A histidine in a loop of the target, an SRPBCC family protein from Nocardia, sat beside a largely hydrophobic patch, where it met a 94-residue helical minibinder. All structures and outcomes here were computed, and none was checked by experiment.

Target: MGALLLSRDVPGSPESLFNTIVSPTTWEHWFGIHHDFVGTPPEQLIEGSIVVSEVLLHGMLEEVEWTVTRLDKPCRIALRGKGKTGIHYDLTYWLQTTDAGTNITAGVTFAGPLITNQVTKALEQHGYQQLDNTLGQLAELACALHE

Starting binder: SLLMAFYFILAGAAALLGDEGMDKMYQDVMREVQNADKMTEDMFRRILDYFDNVSRRIDEMDVSEEEKEKRKQMLRDLRADAEKYYKLVLAEQQ

Structure prediction before any mutation:
Amino acid sequence: MGALLLSRDVPGSPESLFNTIVSPTTWEHWFGIHHDFVGTPPEQLIEGSIVVSEVLLHGMLEEVEWTVTRLDKPCRIALRGKGKTGIHYDLTYWLQTTDAGTNITAGVTFAGPLITNQVTKALEQHGYQQLDNTLGQLAELACALHE
Amino acid sequence: SLLMAFYFILAGAAALLGDEGMDKMYQDVMREVQNADKMTEDMFRRILDYFDNVSRRIDEMDVSEEEKEKRKQMLRDLRADAEKYYKLVLAEQQ
């Protein structure tokens, strides 16, 4: 099982970040692995919402079925993903107020029957860069939408 | 299928190069694996050629020698996985 845990201080309120994350139409602008949706996603996610995303992972498209497993507005969003290749994902965002904005903590896990320890280590090596870029884009977008 | 192991092994190797890992050579070998019904000796040789390309590009990275050695060790470990799955896939194909 691979795991990433990254925290970043960003400007913007927890409410603006939360509202951005739960708006699927924003995902193409900040969610780095998300390429497009299959079908029409809802305007806003609620607990139990299901969306199918075409995920671009290292040049390969995979359909991932995301289920929203937890929404604690404005401090926590959790998603569970099932990929057609047999990879399972868990994503969690924690949003905590700071003096200058928000501390975002993102937790990501991934696993699959054909993902070896060596593949896991290699994907984690690059995954932190990708996650940090995603959090930066999220914060930038949230500030632009909610001045 | 056991062929999908090469999908993930190749993705792992490319990840060692960061954002620049998804070059033309990667895309070609990955597409070949994705579309294959069975593993062939020529296909596995092209996979190993990609590993050699990744090793060379690690040497060219603007990072410390310690970081280069770390990534080359990870690449050797992935190559061992590739050789293990090659044997398993050939056995299954009989």

That histidine was H58. The binder's first helix lay across it and the target's M60, I87, L114, I115 and L123, while its fourth helix met target residues from T116 to A122. Every edit was made on the binder.

The first step combined I9V and A15Y in helix 1, where I9 grazed the target's V119 and A15 rested on its L123. Predicted affinity decreased sharply, and no reliable pose emerged. Tyrosine may have been too large for an alanine's place, though the paired edits could not be separated.

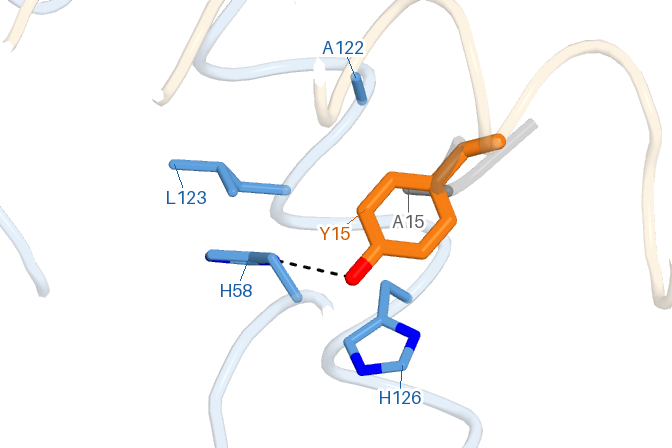
A15Y near target H58, A122, L123 and H126, with the old side chain gray, the new one orange and target residues blue. Throughout, dashed lines are the polar contacts of just the one model drawn; the text goes by what most predictions agree on, which may be fewer bonds.

Next, L2V, at a helix 1 leucine that brushed target L114, was paired with A15N, at the alanine against L123. The pair was expected to reduce affinity greatly, and the binder could not be placed with confidence. A polar amide against leucine was one plausible cause.

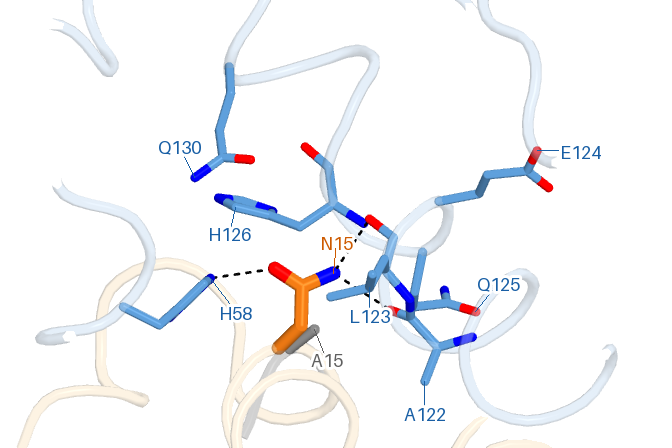
A15N with nearby target residues, including H58, A122, L123 and H126.

A5W and R71W put tryptophans in helices 1 and 4, replacing residues that lightly touched target L114 and Q125, respectively. This was expected to hurt badly, and the pose became uncertain. Either large ring might have crowded the interface.

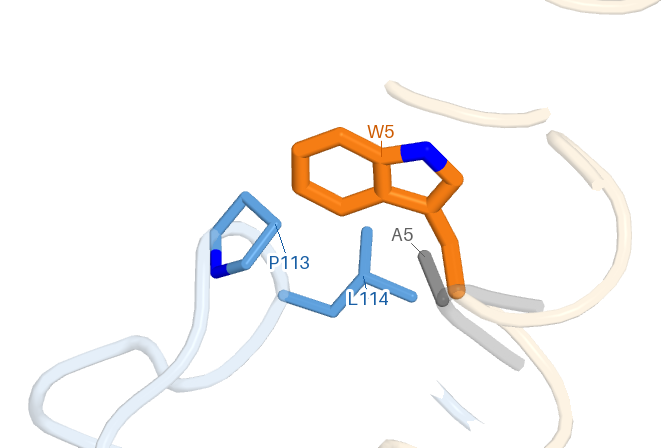
A5W beside target P113 and L114.

I9S then accompanied M74Y. I9 skimmed target V119, and M74, in helix 4, lay against K121 and A122. Predicted affinity fell steeply, leaving no dependable pose. Serine gave up hydrophobic surface and tyrosine replaced a flexible chain with a rigid ring, and either could have been responsible.

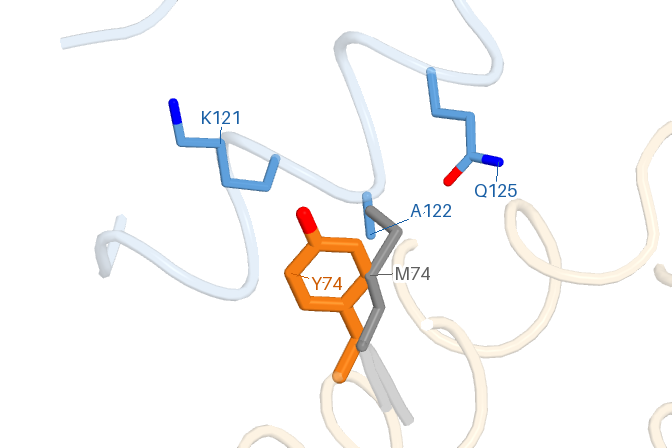
M74Y beside target K121, A122 and Q125.

R71K, on its own, changed the arginine that just reached target Q125. Predicted affinity stayed about level, and the starting design remained the best so far. Lysine made the same light contact, suggesting that either long, positive side chain served.

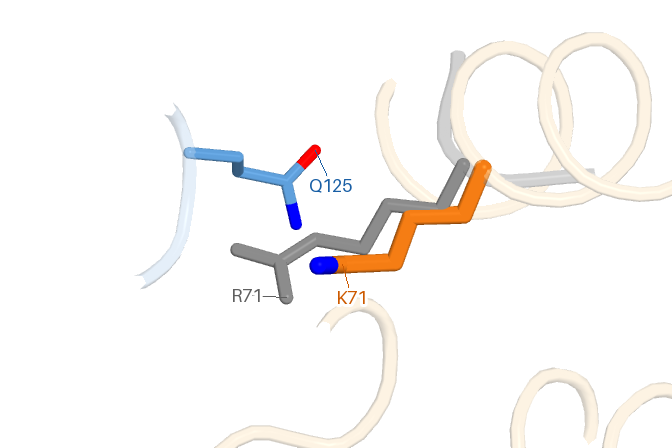
R71K beside target Q125.

E60R reversed a charge in helix 3, at a glutamate with no lasting contact with the target. It was expected to enhance affinity and was carried forward. The arginine made no steady contact either, so the contacts did not explain the gain; longer-range electrostatics was one possibility.

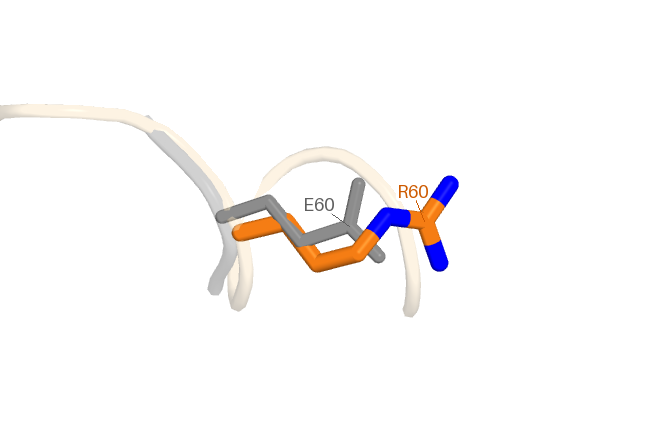
E60R, with no target residue close enough to be drawn.

On that background came Y26N and D81N. Y26, in helix 2, leaned on target H58 and hydrogen-bonded to its backbone; D81, in helix 4, hydrogen-bonded to T116 and lay against both it and Q118. A large decrease in affinity was predicted, with no trustworthy pose. Two hydrogen-bonding positions had changed at once, so neither could be singled out.

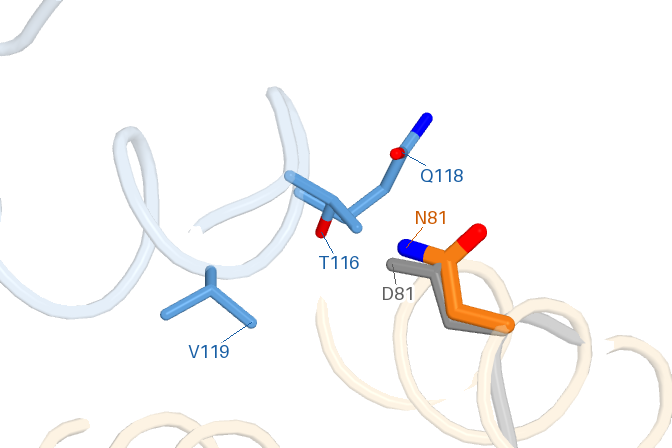
D81N near target T116, Q118 and V119, with the variant laid onto the earlier design's pose.

I9Y was then tried alone, at the isoleucine bordering target V119. It was expected to hurt severely, and the model found no convincing placement. Light as its contact was, this position apparently could not accommodate a large, polar-tipped ring.

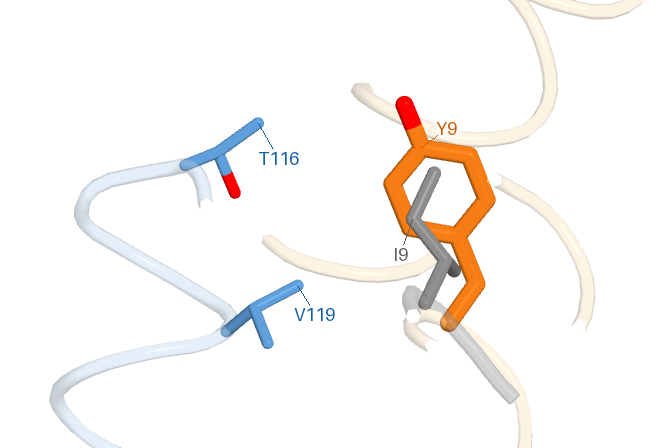
I9Y beside target T116 and V119.

The following step joined F8M to A15L. F8 nestled among target T85, I87, L114 and I115, and A15 still faced L123. Predicted affinity dropped far below that of the best design so far, without a credible pose. Losing the aromatic ring, enlarging the alanine, or both could have spoiled the fit.

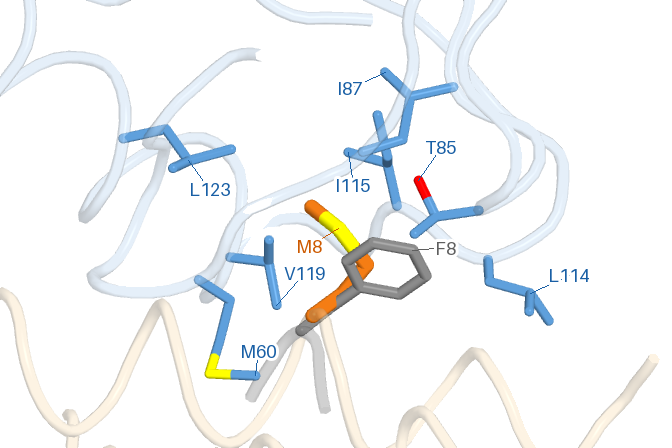
F8M among target residues including M60, T85, I87, L114 and I115.

M22P was paired with a return of R71K. M22, in the loop after helix 1, touched target H58, while R71 grazed Q125. Together they were expected to help, and both were kept. P22 sat against H58 and G59, K71 still only brushed Q125, and the binder's M74 now reached Q125 too. Proline may have stiffened the loop, an idea favored by R71K's earlier neutrality, although M22P was never tested alone.

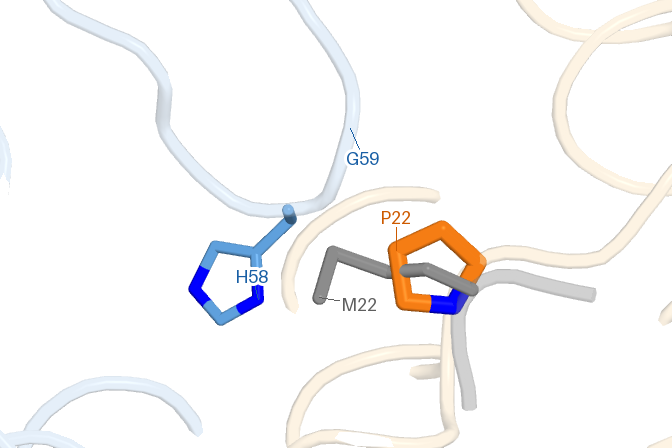
M22P beside target H58 and G59.

Y26Q next replaced the tyrosine that lay on target H58 and hydrogen-bonded to its backbone. Predicted affinity increased, making this the best design so far. Q26 had no steady target contact, but helix 1 gained contacts: Y7 hydrogen-bonded to the backbone of target L61, A11 met target M60, and A14 met H58. Removing the ring probably let that helix settle more favorably.

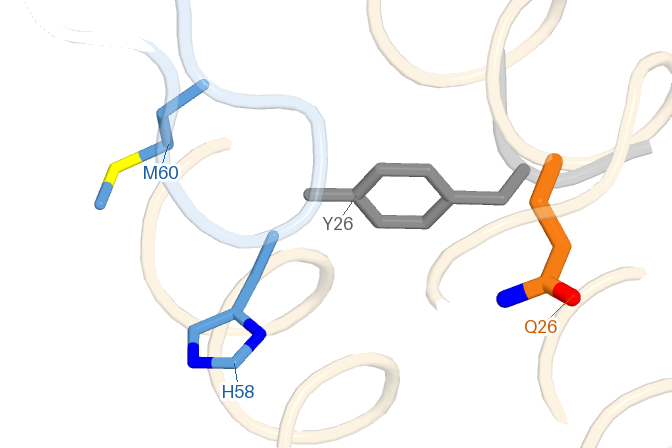
Y26Q near target H58 and M60.

A11V enlarged the helix 1 alanine now resting on target M60. It was expected to make little difference and was not kept. Valine still touched M60, and K71 gained a hydrogen bond to target Q125, but Y7 lost its bond to L61 and the binder's M30 lost touch with M60. These changes may have roughly cancelled.

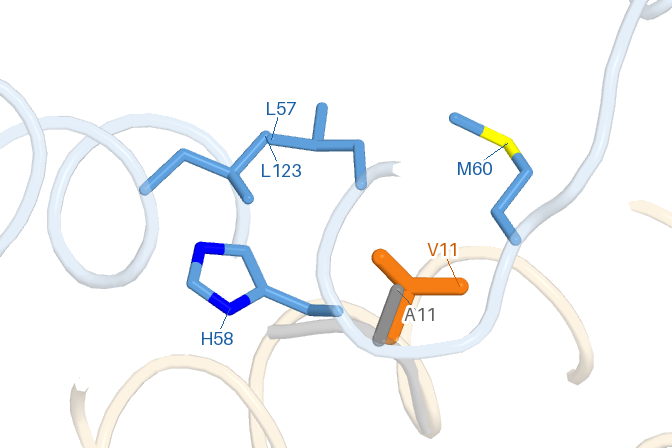
A11V among target L57, H58, M60 and L123.

Q26F put a ring back where glutamine made no lasting target contact. This was expected to reduce affinity, so glutamine stayed. F26 lay against target H58 and G59, but the binder lost Y7's bond to L61, A14's contact with H58 and M30's with G59. Like tyrosine, phenylalanine seemed to win its own contact at the expense of the surrounding fit.

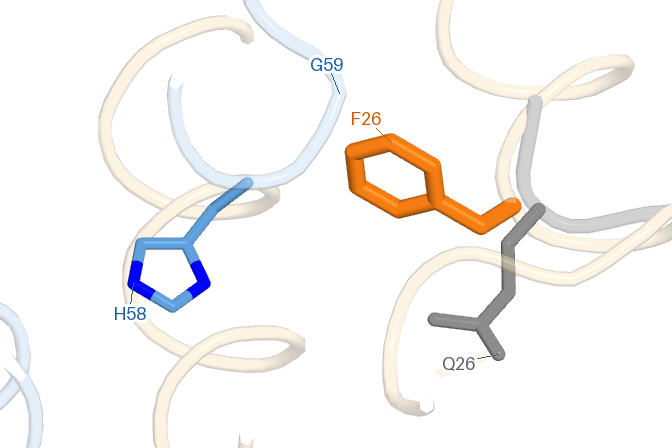
Q26F beside target H58 and G59.

A15I, made alone, altered the alanine that by now touched both target H58 and L123. Predicted affinity decreased heavily, and no pose was reliable. The likely reason was a lack of room, which would also fit the earlier pairs containing tyrosine, asparagine or leucine here.

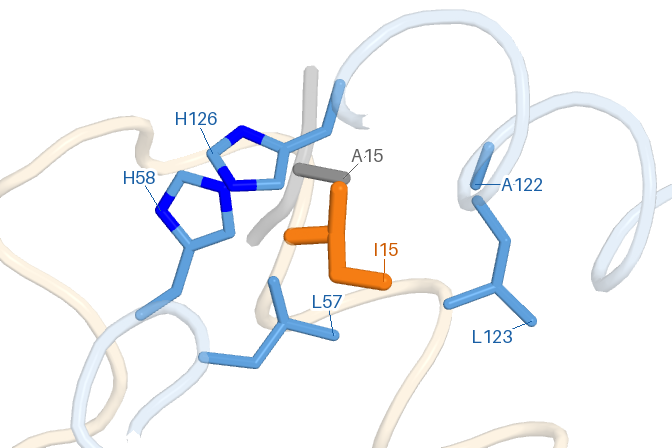
A15I among target L57, H58, A122, L123 and H126.

I47V trimmed a helix 3 isoleucine that had no persistent contact with the target. Predicted affinity was essentially unchanged, and the edit was not retained. Valine likewise made no steady contact, and the binder presumably tolerated one methyl group fewer.

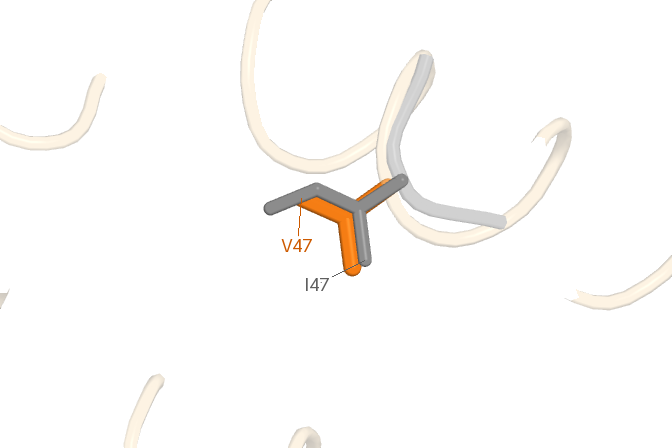
I47V, with no target residue near enough to be shown.

F8Y and M30L came together. F8 sat among target M60, T85, I87, L114 and I115, and M30, in helix 2, covered G59 and M60. The combination was expected to hurt and was set aside. Y8 kept the ring's contacts and added a hydrogen bond to T85, while L30 touched only G59. The cost may have come from burying a hydroxyl or from leucine's shorter reach; the new bond, at any rate, did not make the pair favorable.

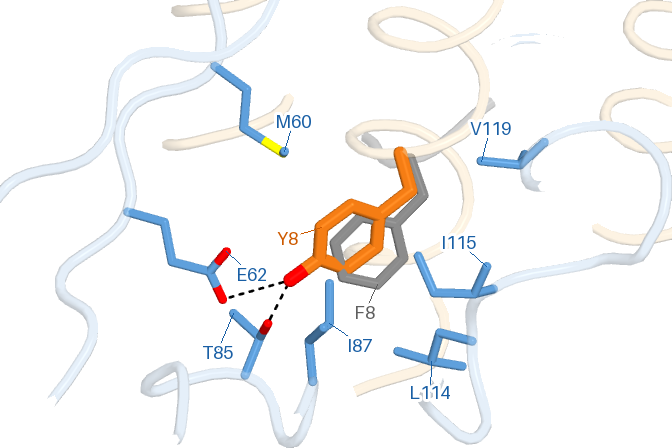
F8Y among target residues including M60, T85, I87, L114 and I115.

The best design overall carried M22P, Y26Q, E60R and R71K. Its predicted affinity was far higher than the starting design's, and its interface was modelled with confidence.

Final binder: SLLMAFYFILAGAAALLGDEGPDKMQQDVMREVQNADKMTEDMFRRILDYFDNVSRRIDRMDVSEEEKEKKKQMLRDLRADAEKYYKLVLAEQQ

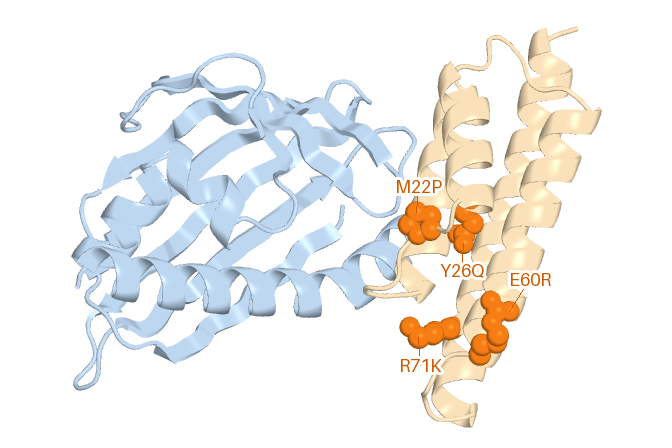
The whole final complex, with the target pale blue, the binder pale orange and the side chains that differ from the start as orange spheres.

For this target, the predictions favored a closely seated first helix, with phenylalanine at binder position 8 among the target's M60, T85, I87, L114 and I115, isoleucine at 9 beside V119, and alanine at 15 against H58 and L123. Position 11 accepted alanine or valine. Around H58 they favored a non-aromatic glutamine at 26, along with the loop proline at 22, which arrived together with lysine at 71. Away from the interface, they preferred arginine to glutamate at 60.

The favored design also kept M30 over the target's G59 and M60, and M74, D77 and L78 along the target helix from Q118 to Q125. Its hydrogen bonds ran from Y7 to the L61 backbone, D19 to H126 and D81 to T116, though none of these residues was edited alone. The predictions argued most clearly against extra bulk at 9 and 15, and against an aromatic ring at 26, even one that touched the target.